# Antibody variants against an HTH domain-containing protein from Perlabentimonas gracilis

Target: MILKVKDQLETLHQQIENASTGTPAQLAQRLGVTARTVRNYISQLVKLGAPVEYSRSSQTYYYKHPVALRFTFEPLNTSAQETNGGGKSLSVSRIGGGV

Starting antibody Fv, with heavy (H:) and light (L:) chains each numbered sequentially: VH: QVQLQQPGTDLVKPGASVKLSCKASGYTFTDYRMHWVKQRPGQGLEWIGNIDPEDDNINQNEKFKNKATLTVDKSSSTAYMHLSSLTSEDSAVYYCAILTPHLSYWGQGTTLTVSS VL: DIVMTQSQKFMSTSVGDRVSVTCKASQNIDDHLAWYQQKPGQSPKALIYSASYRYSGVPDRFTGSGSGTDFTLTISDVQSEDLTEYFCEQNYSTVITFGGGTKLEIK

The predicted pose of the binder on its target:
Amino acid sequence: MILKVKDQLETLHQQIENASTGTPAQLAQRLGVTARTVRNYISQLVKLGAPVEYSRSSQTYYYKHPVALRFTFEPLNTSAQETNGGGKSLSVSRIGGGV
Amino acid sequence: QVQLQQPGTDLVKPGASVKLSCKASGYTFTDYRMHWVKQRPGQGLEWIGNIDPEDDNINQNEKFKNKATLTVDKSSSTAYMHLSSLTSEDSAVYYCAILTPHLSYWGQGTTLTVSS
Amino acid sequence: DIVMTQSQKFMSTSVGDRVSVTCKASQNIDDHLAWYQQKPGQSPKALIYSASYRYSGVPDRFTGSGSGTDFTLTISDVQSEDLTEYFCEQNYSTVITFGGGTKLEIK
């Protein structure tokens, strides 16, 4: 279950990052999920710290500022690691802890 | 294990109606849209539509607007497709499917034969 | 509706070869394209989603590429079980459409 949710959140992240989700209804259709499942996925990204917004004029979800989504294990005795592209990283430090 | 169970065959007369079933198991039925796809012998795939089993919202190919009606029964985790006014053009294999970027599950298909 | 065109209905190849199956959309669909394999008498099997990502369990000899209107499924090191039919599918619009299919045959 968690690995399947991870994969779907990564797909959703890519579409939000590209501002290419469409409306919530189009997104549900493209992901093959229910409208409730879309709302749940957006809520999970927000809980992980994602700056998700919806543009009515562009008919898409988008990020207010650049972010990266990463599922990583962090060494206990080091601080936050390098980021790519100068954006904020979205991280899940422990499997199951971010949901 | 995800399973989409469909009856293997159905034989019907022209002008009649039929209700095809798709029994889902192994996942939360209300998390995913259920798709229906038609395939005539020797031909490609034709998307009929899908249904959101949570709120009954339907997206449907306009070609099938007056042919196919999609419903669900949440209590039995079963999707249905009602086909009306059957003709020989409706003879095909009909699949139900879960189609997502990471998951693709298909029923075995129901072979519908419309015979005079 | 968005028309998906697979211009080659049949393609001949040999085991061990590299072959490319093409699919053209009638309008921009970004990367909202999937590839399916179908063997005779079987349900379709998904290979690629979002133009370039493999479904779990799909061998890495299958690669997808393209965006916009032109898409390609490439099979490297063709195996005998790969000599079957391939369909593209778009889900950019609310009406899903499939390509007409391309059959790979032994040369």
């Amino acid at each position: 279950m968690i690995l399947k949710v991870k994969d779907q959140l990564e797909t959703l992240h890519q579409q939000i990052e590209n501002a290419s989700t469409g409306t919530p209804a189009q997104l549900a259709q493209r992901l093959g999920v229910t409208a409730r499942t879309v709302r749940n996925y957006i809520s999970q990204l927000v809980k992980l710290g994602a700056p998700v917004e919806y543009s009515r004029s562009s008919q898409t979800y988008y990020y207010k500022h650049p972010v990266a989504l990463r599922f990583t294990f962090e060494p206990l005795n080091t601080s936050a690691q390098e980021t790519n592209g100068g954006g904020k990283s979205l991280s899940v430090s422990r499997i199951g802890g971010g949901v | 294990q995800v399973q989409l169970q469909q009856p293997g065959t159905d034989l019907v007369k022209p002008g009649a109606s039929v209700k095809l079933s798709c029994k889902a198991s192994g996942y939360t039925f209300t998390d995913y849209r259920m798709h229906w796809v038609k395939q005539r012998p020797g031909q490609g795939l034709e998307w009929i539509g899908n249904i959101d089993p949570e709120d009954d919202n339907i997206n449907q190919n306009e070609k099938f607007k007056n042919k196919a009606t999609l419903t669900v029964d949440k209590s039995s985790s079963t999707a249905y497709m009602h086909l009306s006014s059957l003709t020989s053009e409706d003879s095909a294999v009909y699949y139900c499917a879960i189609l997502t970027p990471h998951l693709s599950y298909w029923g075995q298909g129901t072979t519908l034969t419309v015979s005079s | 509706d968005i028309v998906m065109t697979q211009s080659q209905k049949f393609m001949s190849t040999s085991v061990g070869d590299r072959v490319s199956v093409t699919c053209k959309a009638s309008q921009n669909i970004d990367d909202h394209l999937a590839w399916y394999q179908q063997k005779p008498g079987q349900s379709p099997k998904a290979l690629i989603y979002s133009a370039s990502y493999r479904y779990s369990g799909v061998p890495d000899r299958f690669t997808g590429s393209g965006s916009g209107t032109d898409f390609t499924l490439t099979i490297s090191d063709v195996q005998s079980e790969d000599l079957t039919e391939y369909f593209c599918e778009q889900n950019y619009s609310t009406v899903i459409t499939f390509g007409g299919g391309t059959k790979l045959e032994i040369k």

All the structures here were modeled, so every effect on binding is a prediction rather than a measurement.

## Heavy-chain CDR3 and CDR2

We began in the heavy chain's third loop with H:L103S. The leucine had rested against K4 of the target, whose residues carry no prefix here. The variant ranked higher than the start and became the working design. Serine only grazed K4, so that packing appeared dispensable. Perhaps a small polar group suited the neighborhood of a lysine better than a hydrophobic one, although the contacts alone did not explain the gain.

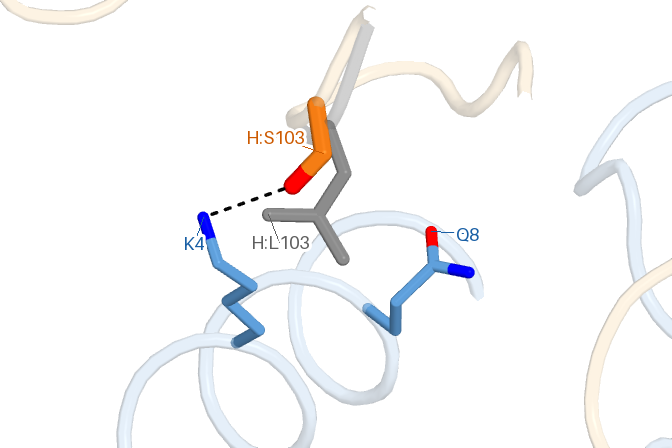
H:L103S near target K4 and Q8, with the old side chain in gray, the new one in orange and target residues in blue. Only one of the repeated predictions is pictured each time, with dashes for its possible hydrogen bonds; the text follows the consensus of the predictions, so the two can differ.

Next came H:E54S in CDR-H2, where the glutamate lay against T34 and R36. This replacement was predicted to weaken binding, and we kept the glutamate. Serine hardly reached either residue, and neighboring H:P53 lost its packing on T34, although L:I96 gained contact with Q29. Glutamate probably offered both reach and a charge complementary to R36, with which it had formed a salt bridge in the starting model.

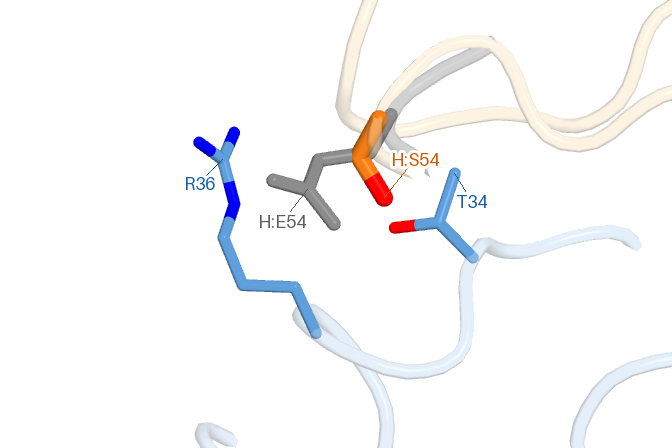
H:E54S beside target T34 and R36.

The following variant combined H:N59Y/L:S56R. The CDR-H2 asparagine had hydrogen-bonded to Q29, while the CDR-L2 serine had no stable contact with the target. By the score the pair was superior, and both replacements joined the working design. Tyrosine now packed against Q29, and arginine had no steady partner in this model. A broad ring may have served Q29 better than an exposed hydrogen bond competing with water, but we could not divide the credit between the two changes.

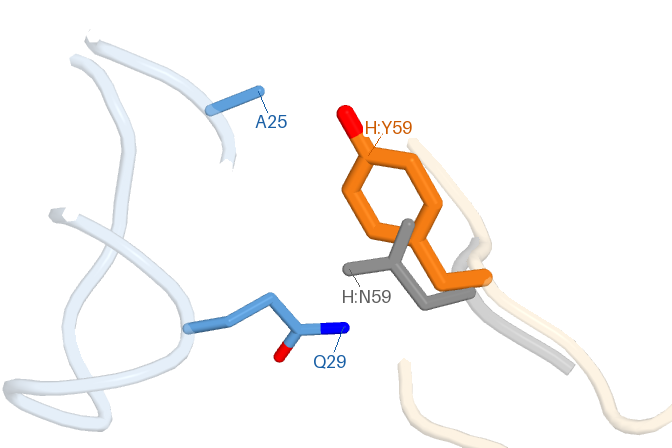
H:N59Y with target A25 and Q29.

## Light-chain CDR3

What about the light chain's third loop, with L:N91L/L:I96D? The asparagine had packed against R30 and made a backbone hydrogen bond with it, and the isoleucine had just brushed Q29. This variant ranked far lower than the working design. The pose shifted, leucine scarcely met R30, and aspartate found no lasting contact. L:H32 also lost its hydrogen bond and packing with R30. The polar cradle around that arginine seemed to have come apart, and either replacement could have been responsible.

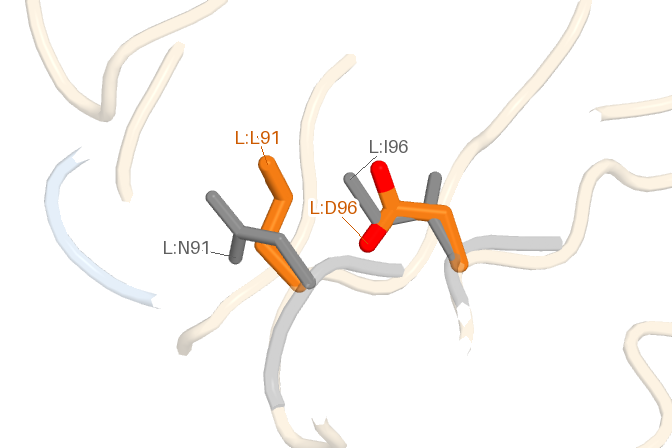
L:N91L/L:I96D with the two designs superimposed and no target residue near enough to draw.

## Heavy-chain loops around L31 to V33

Back in CDR-H3, H:L99Y replaced a leucine that lightly touched L31 and G32. The prediction was a large weakening of binding. No reliable pose emerged, so there were no new contacts to interpret. One possibility was that the larger, rigid ring did not fit where the loop approached the target's backbone.

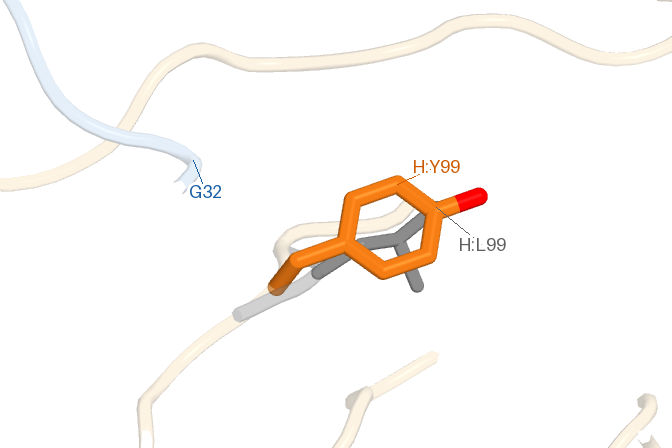
H:L99Y near target G32, with the two designs superimposed.

In CDR-H1, H:Y32H changed a tyrosine that leaned on V33. It was far inferior by the score, and the model could not place the antibody with confidence. Histidine is also aromatic, but it is smaller and more polar, and it may have covered the hydrophobic valine poorly.

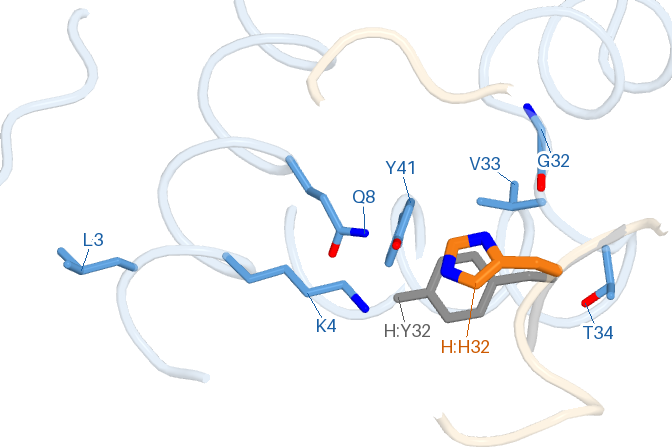
H:Y32H among target residues including G32, V33, T34 and Y41.

## Light-chain CDR2 and CDR3

L:Y53F removed the hydroxyl from a CDR-L2 tyrosine that only skimmed Q14. The ranking was essentially unchanged, and the working design retained tyrosine. Phenylalanine made no persistent contact, while H:P101 picked up packing against R30. The hydroxyl apparently contributed little at this edge of the interface.

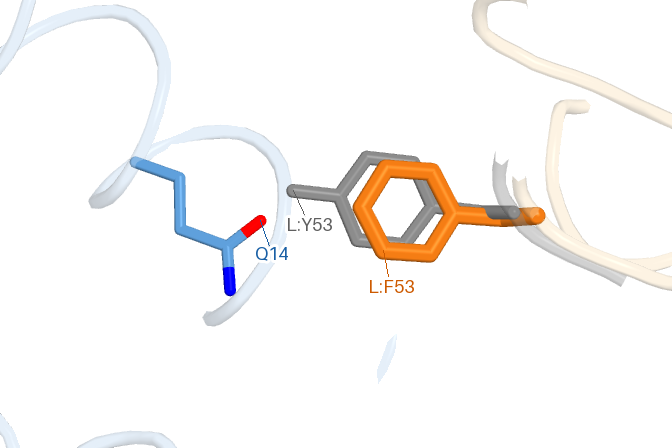
L:Y53F next to target Q14.

Then L:N91D revisited, on its own, the asparagine that packed and hydrogen-bonded with R30. Binding was predicted to weaken sharply. Despite its opposite charge, aspartate made no steady contact with the arginine or any other target residue. The damage reached the heavy chain: H:T100 lost L31, and H:H102 lost its packing on Q8 and its hydrogen bond to the D7 backbone. Asparagine can donate a hydrogen bond from its side chain, whereas aspartate and leucine cannot, so the neutral amide may have helped organize this region.

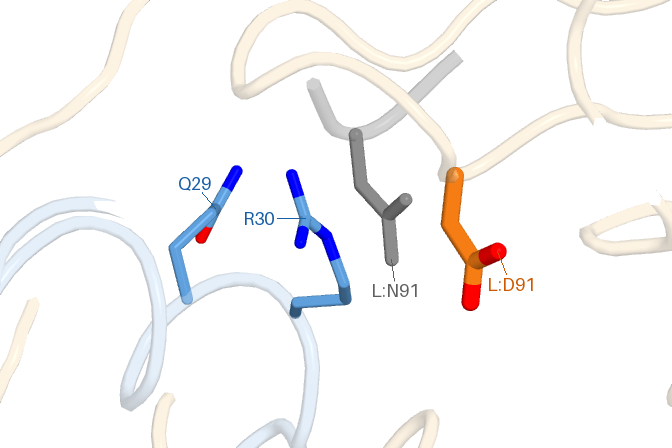
L:N91D with target Q29 and R30.

H:Y27I/L:Y92D paired a CDR-H1 change with one in CDR-L3. H:Y27 had no consistent target contact, and L:Y92 made backbone hydrogen bonds with Q26 and R30. The combination ranked lower and was set aside. Isoleucine stayed clear of the target, while aspartate traded the earlier bonds for a salt bridge with R30. H:R33 gained a hydrogen bond to Q29, but L:T94 stopped packing there. The new ion pair may not have repaid the lost contacts, or the heavy-chain replacement may have disturbed its own loop.

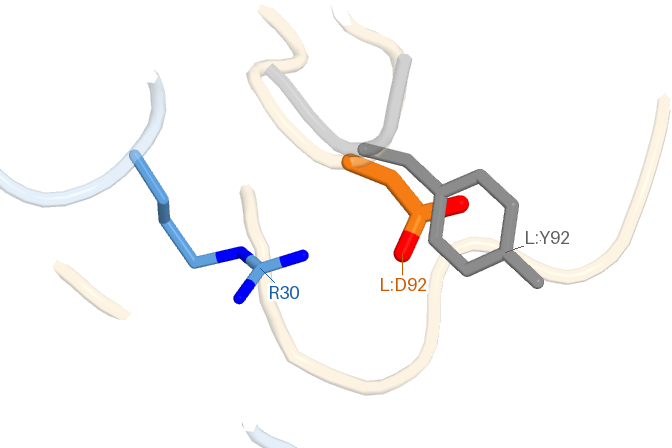
L:Y92D facing target R30.

## Heavy-chain loops along G32 to T37

H:T30S/H:T100Y altered two threonines. The one in CDR-H1 had a backbone hydrogen bond with T34 and another hydrogen bond with R36, and the one in CDR-H3 sat against L31 and G32. By the score this variant was much inferior, and it yielded no trustworthy pose. Serine preserves a hydroxyl, so crowding by tyrosine near G32 seemed the likelier cause, but neither replacement was tested alone.

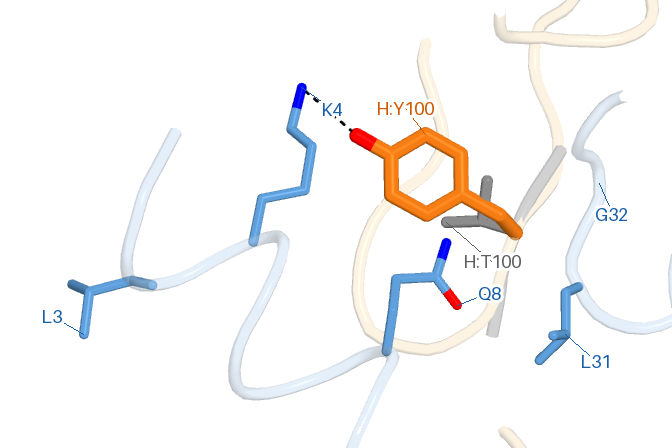
H:T100Y with target residues including Q8, L31 and G32.

H:R33Q replaced a CDR-H1 arginine that lay across G32 and V33 and bonded to G32 backbone to backbone. It fell far lower in the ranking. The antibody adopted another pose, with glutamine against target S58 and Q59. Glutamine has the same backbone groups, so the arginine's long, charged side chain probably helped hold the original arrangement.

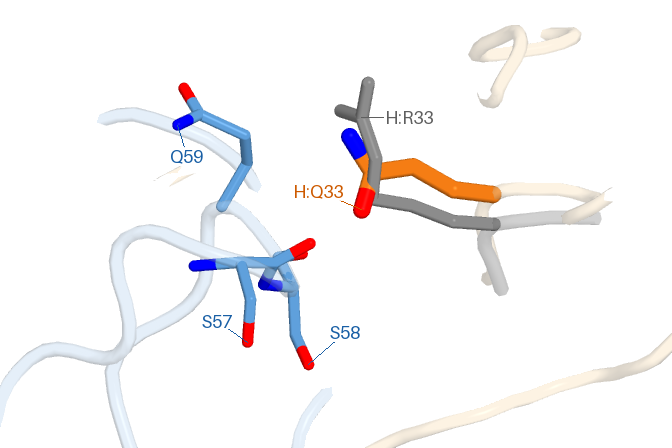
H:R33Q near target S57, S58 and Q59, with the two designs superimposed.

H:E54S then came up again, now in a working design carrying H:N59Y/L:S56R, where the glutamate still packed on T34 and R36. As before, it was predicted to weaken binding. Serine made only glancing contact with both, and H:P53 again lost T34. The repetition supported the idea that this position needed glutamate's length, its charge or both.

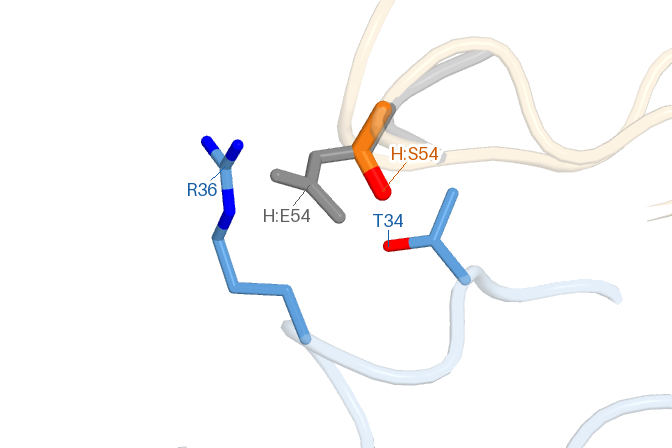
H:E54S and target T34 and R36.

Also in CDR-H2 was H:D52N/H:Y59T. The aspartate had packed on T34 and hydrogen-bonded to the backbone of A35, and the tyrosine had covered Q29. The pair was inferior by the score. In a different pose, asparagine brushed Q26 and threonine hydrogen-bonded to target Q59. A carboxylate suits the free backbone NH groups at the start of a helix, where A35 sat, so neutralizing it may have cost an anchor. Losing the ring at Q29 could also have mattered.

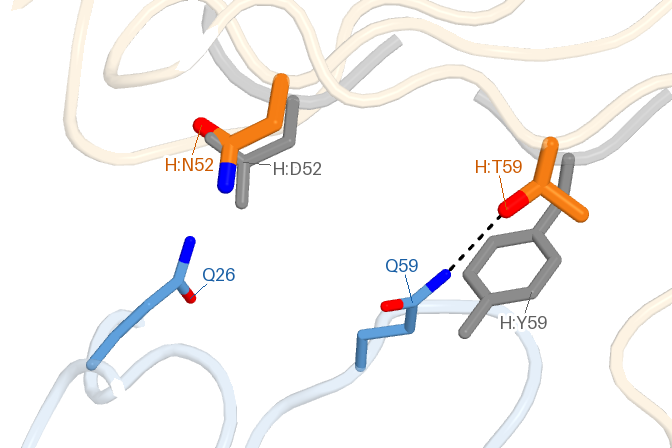
H:D52N/H:Y59T with target Q26 and Q59, the two designs superimposed.

H:Y27L/H:D31G made two changes in CDR-H1. The tyrosine had no regular partner, while the aspartate had backbone hydrogen bonds with T34 and T37 and a salt bridge with R36. Predicted binding was much weaker. The antibody sat differently, with glycine just reaching A19 and S20 and leucine making no stable contact. Glycine removed the charge and probably loosened the loop, though the leucine's share remained unknown.

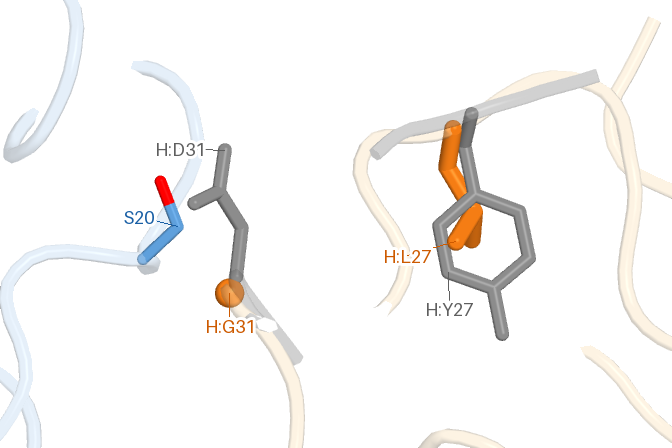
H:Y27L/H:D31G near target S20, with the two designs superimposed.

H:P53A replaced the CDR-H2 proline that rested on T34. It ranked about level with the working design, which kept its proline. Alanine made only faint contact with T34, suggesting that neither this packing nor the ring's rigidity was essential.

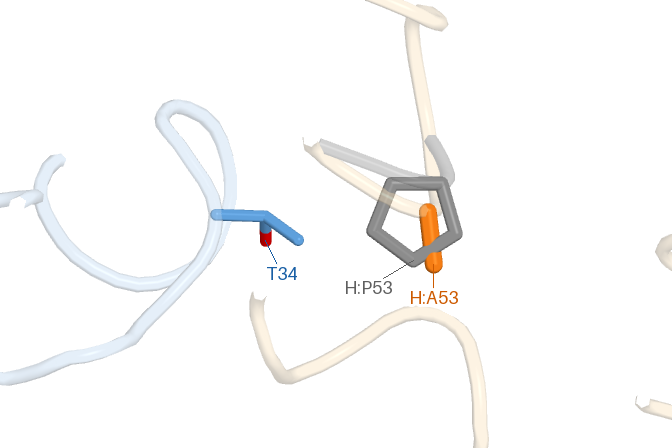
H:P53A beside target T34.

## CDR-H3 against the target's first helix

H:H102P changed a histidine that packed on D7 and Q8 and hydrogen-bonded to T11 and the D7 backbone. This replacement was predicted to strengthen binding, and it entered the working design. Proline kept only the packing on D7, and H:T100 lost L31. However, H:P101 gained a backbone hydrogen bond with Q8, H:R33 bonded to Q29, and L:H32 packed against S20. Two consecutive prolines may have stiffened the loop in a shape that seated both chains better.

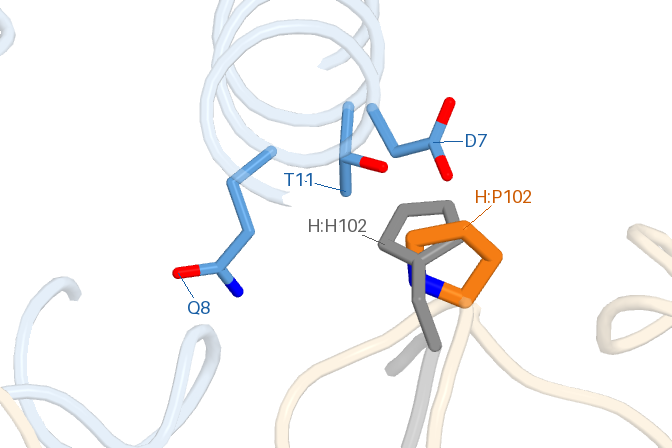
H:H102P with target D7, Q8 and T11.

## The whole interface

That variant was the best overall. It carried H:N59Y/H:H102P/H:L103S/L:S56R, ranked far higher than the start and had a confidently predicted interface. In its model, L:R56 formed a salt bridge with D7, a contact absent when the arginine was introduced.

Final sequence: VH: QVQLQQPGTDLVKPGASVKLSCKASGYTFTDYRMHWVKQRPGQGLEWIGNIDPEDDNIYQNEKFKNKATLTVDKSSSTAYMHLSSLTSEDSAVYYCAILTPPSSYWGQGTTLTVSS VL: DIVMTQSQKFMSTSVGDRVSVTCKASQNIDDHLAWYQQKPGQSPKALIYSASYRYRGVPDRFTGSGSGTDFTLTISDVQSEDLTEYFCEQNYSTVITFGGGTKLEIK

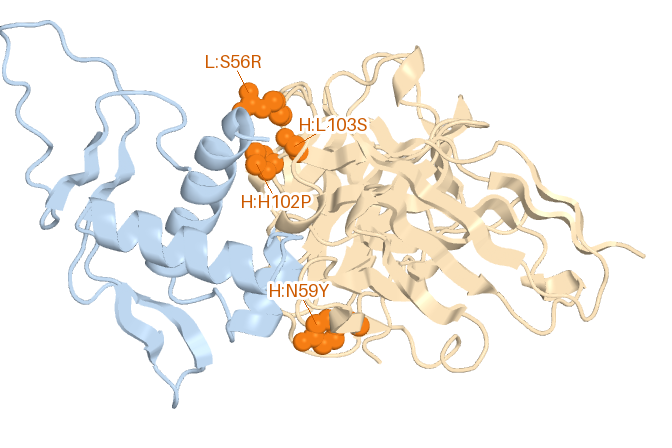
The final complex, with the target in pale blue, the antibody in pale orange and side chains that differ from the start as orange spheres.

What did this target want? The predictions favored a close fit along its Q29 to T37 stretch, held by many backbone hydrogen bonds. They favored tyrosine at H:32 against V33 and arginine at H:33 across G32 and V33. Near T34 to R36 they favored acidic side chains, most clearly H:E54, with H:D31 and H:D52 supported by paired replacements. R30 was best served by the neutral amide of L:N91, alongside L:H32 and L:Y92, while Q29 accommodated a tyrosine at H:59.

Toward the first helix, the models preferred proline at H:102 and a small serine at H:103, and they tolerated alanine at H:53 and phenylalanine at L:53 elsewhere. They argued against bulky rings at H:99 and possibly H:100, against shortening H:R33 or H:E54, and against adding an acid simply because R30 was nearby.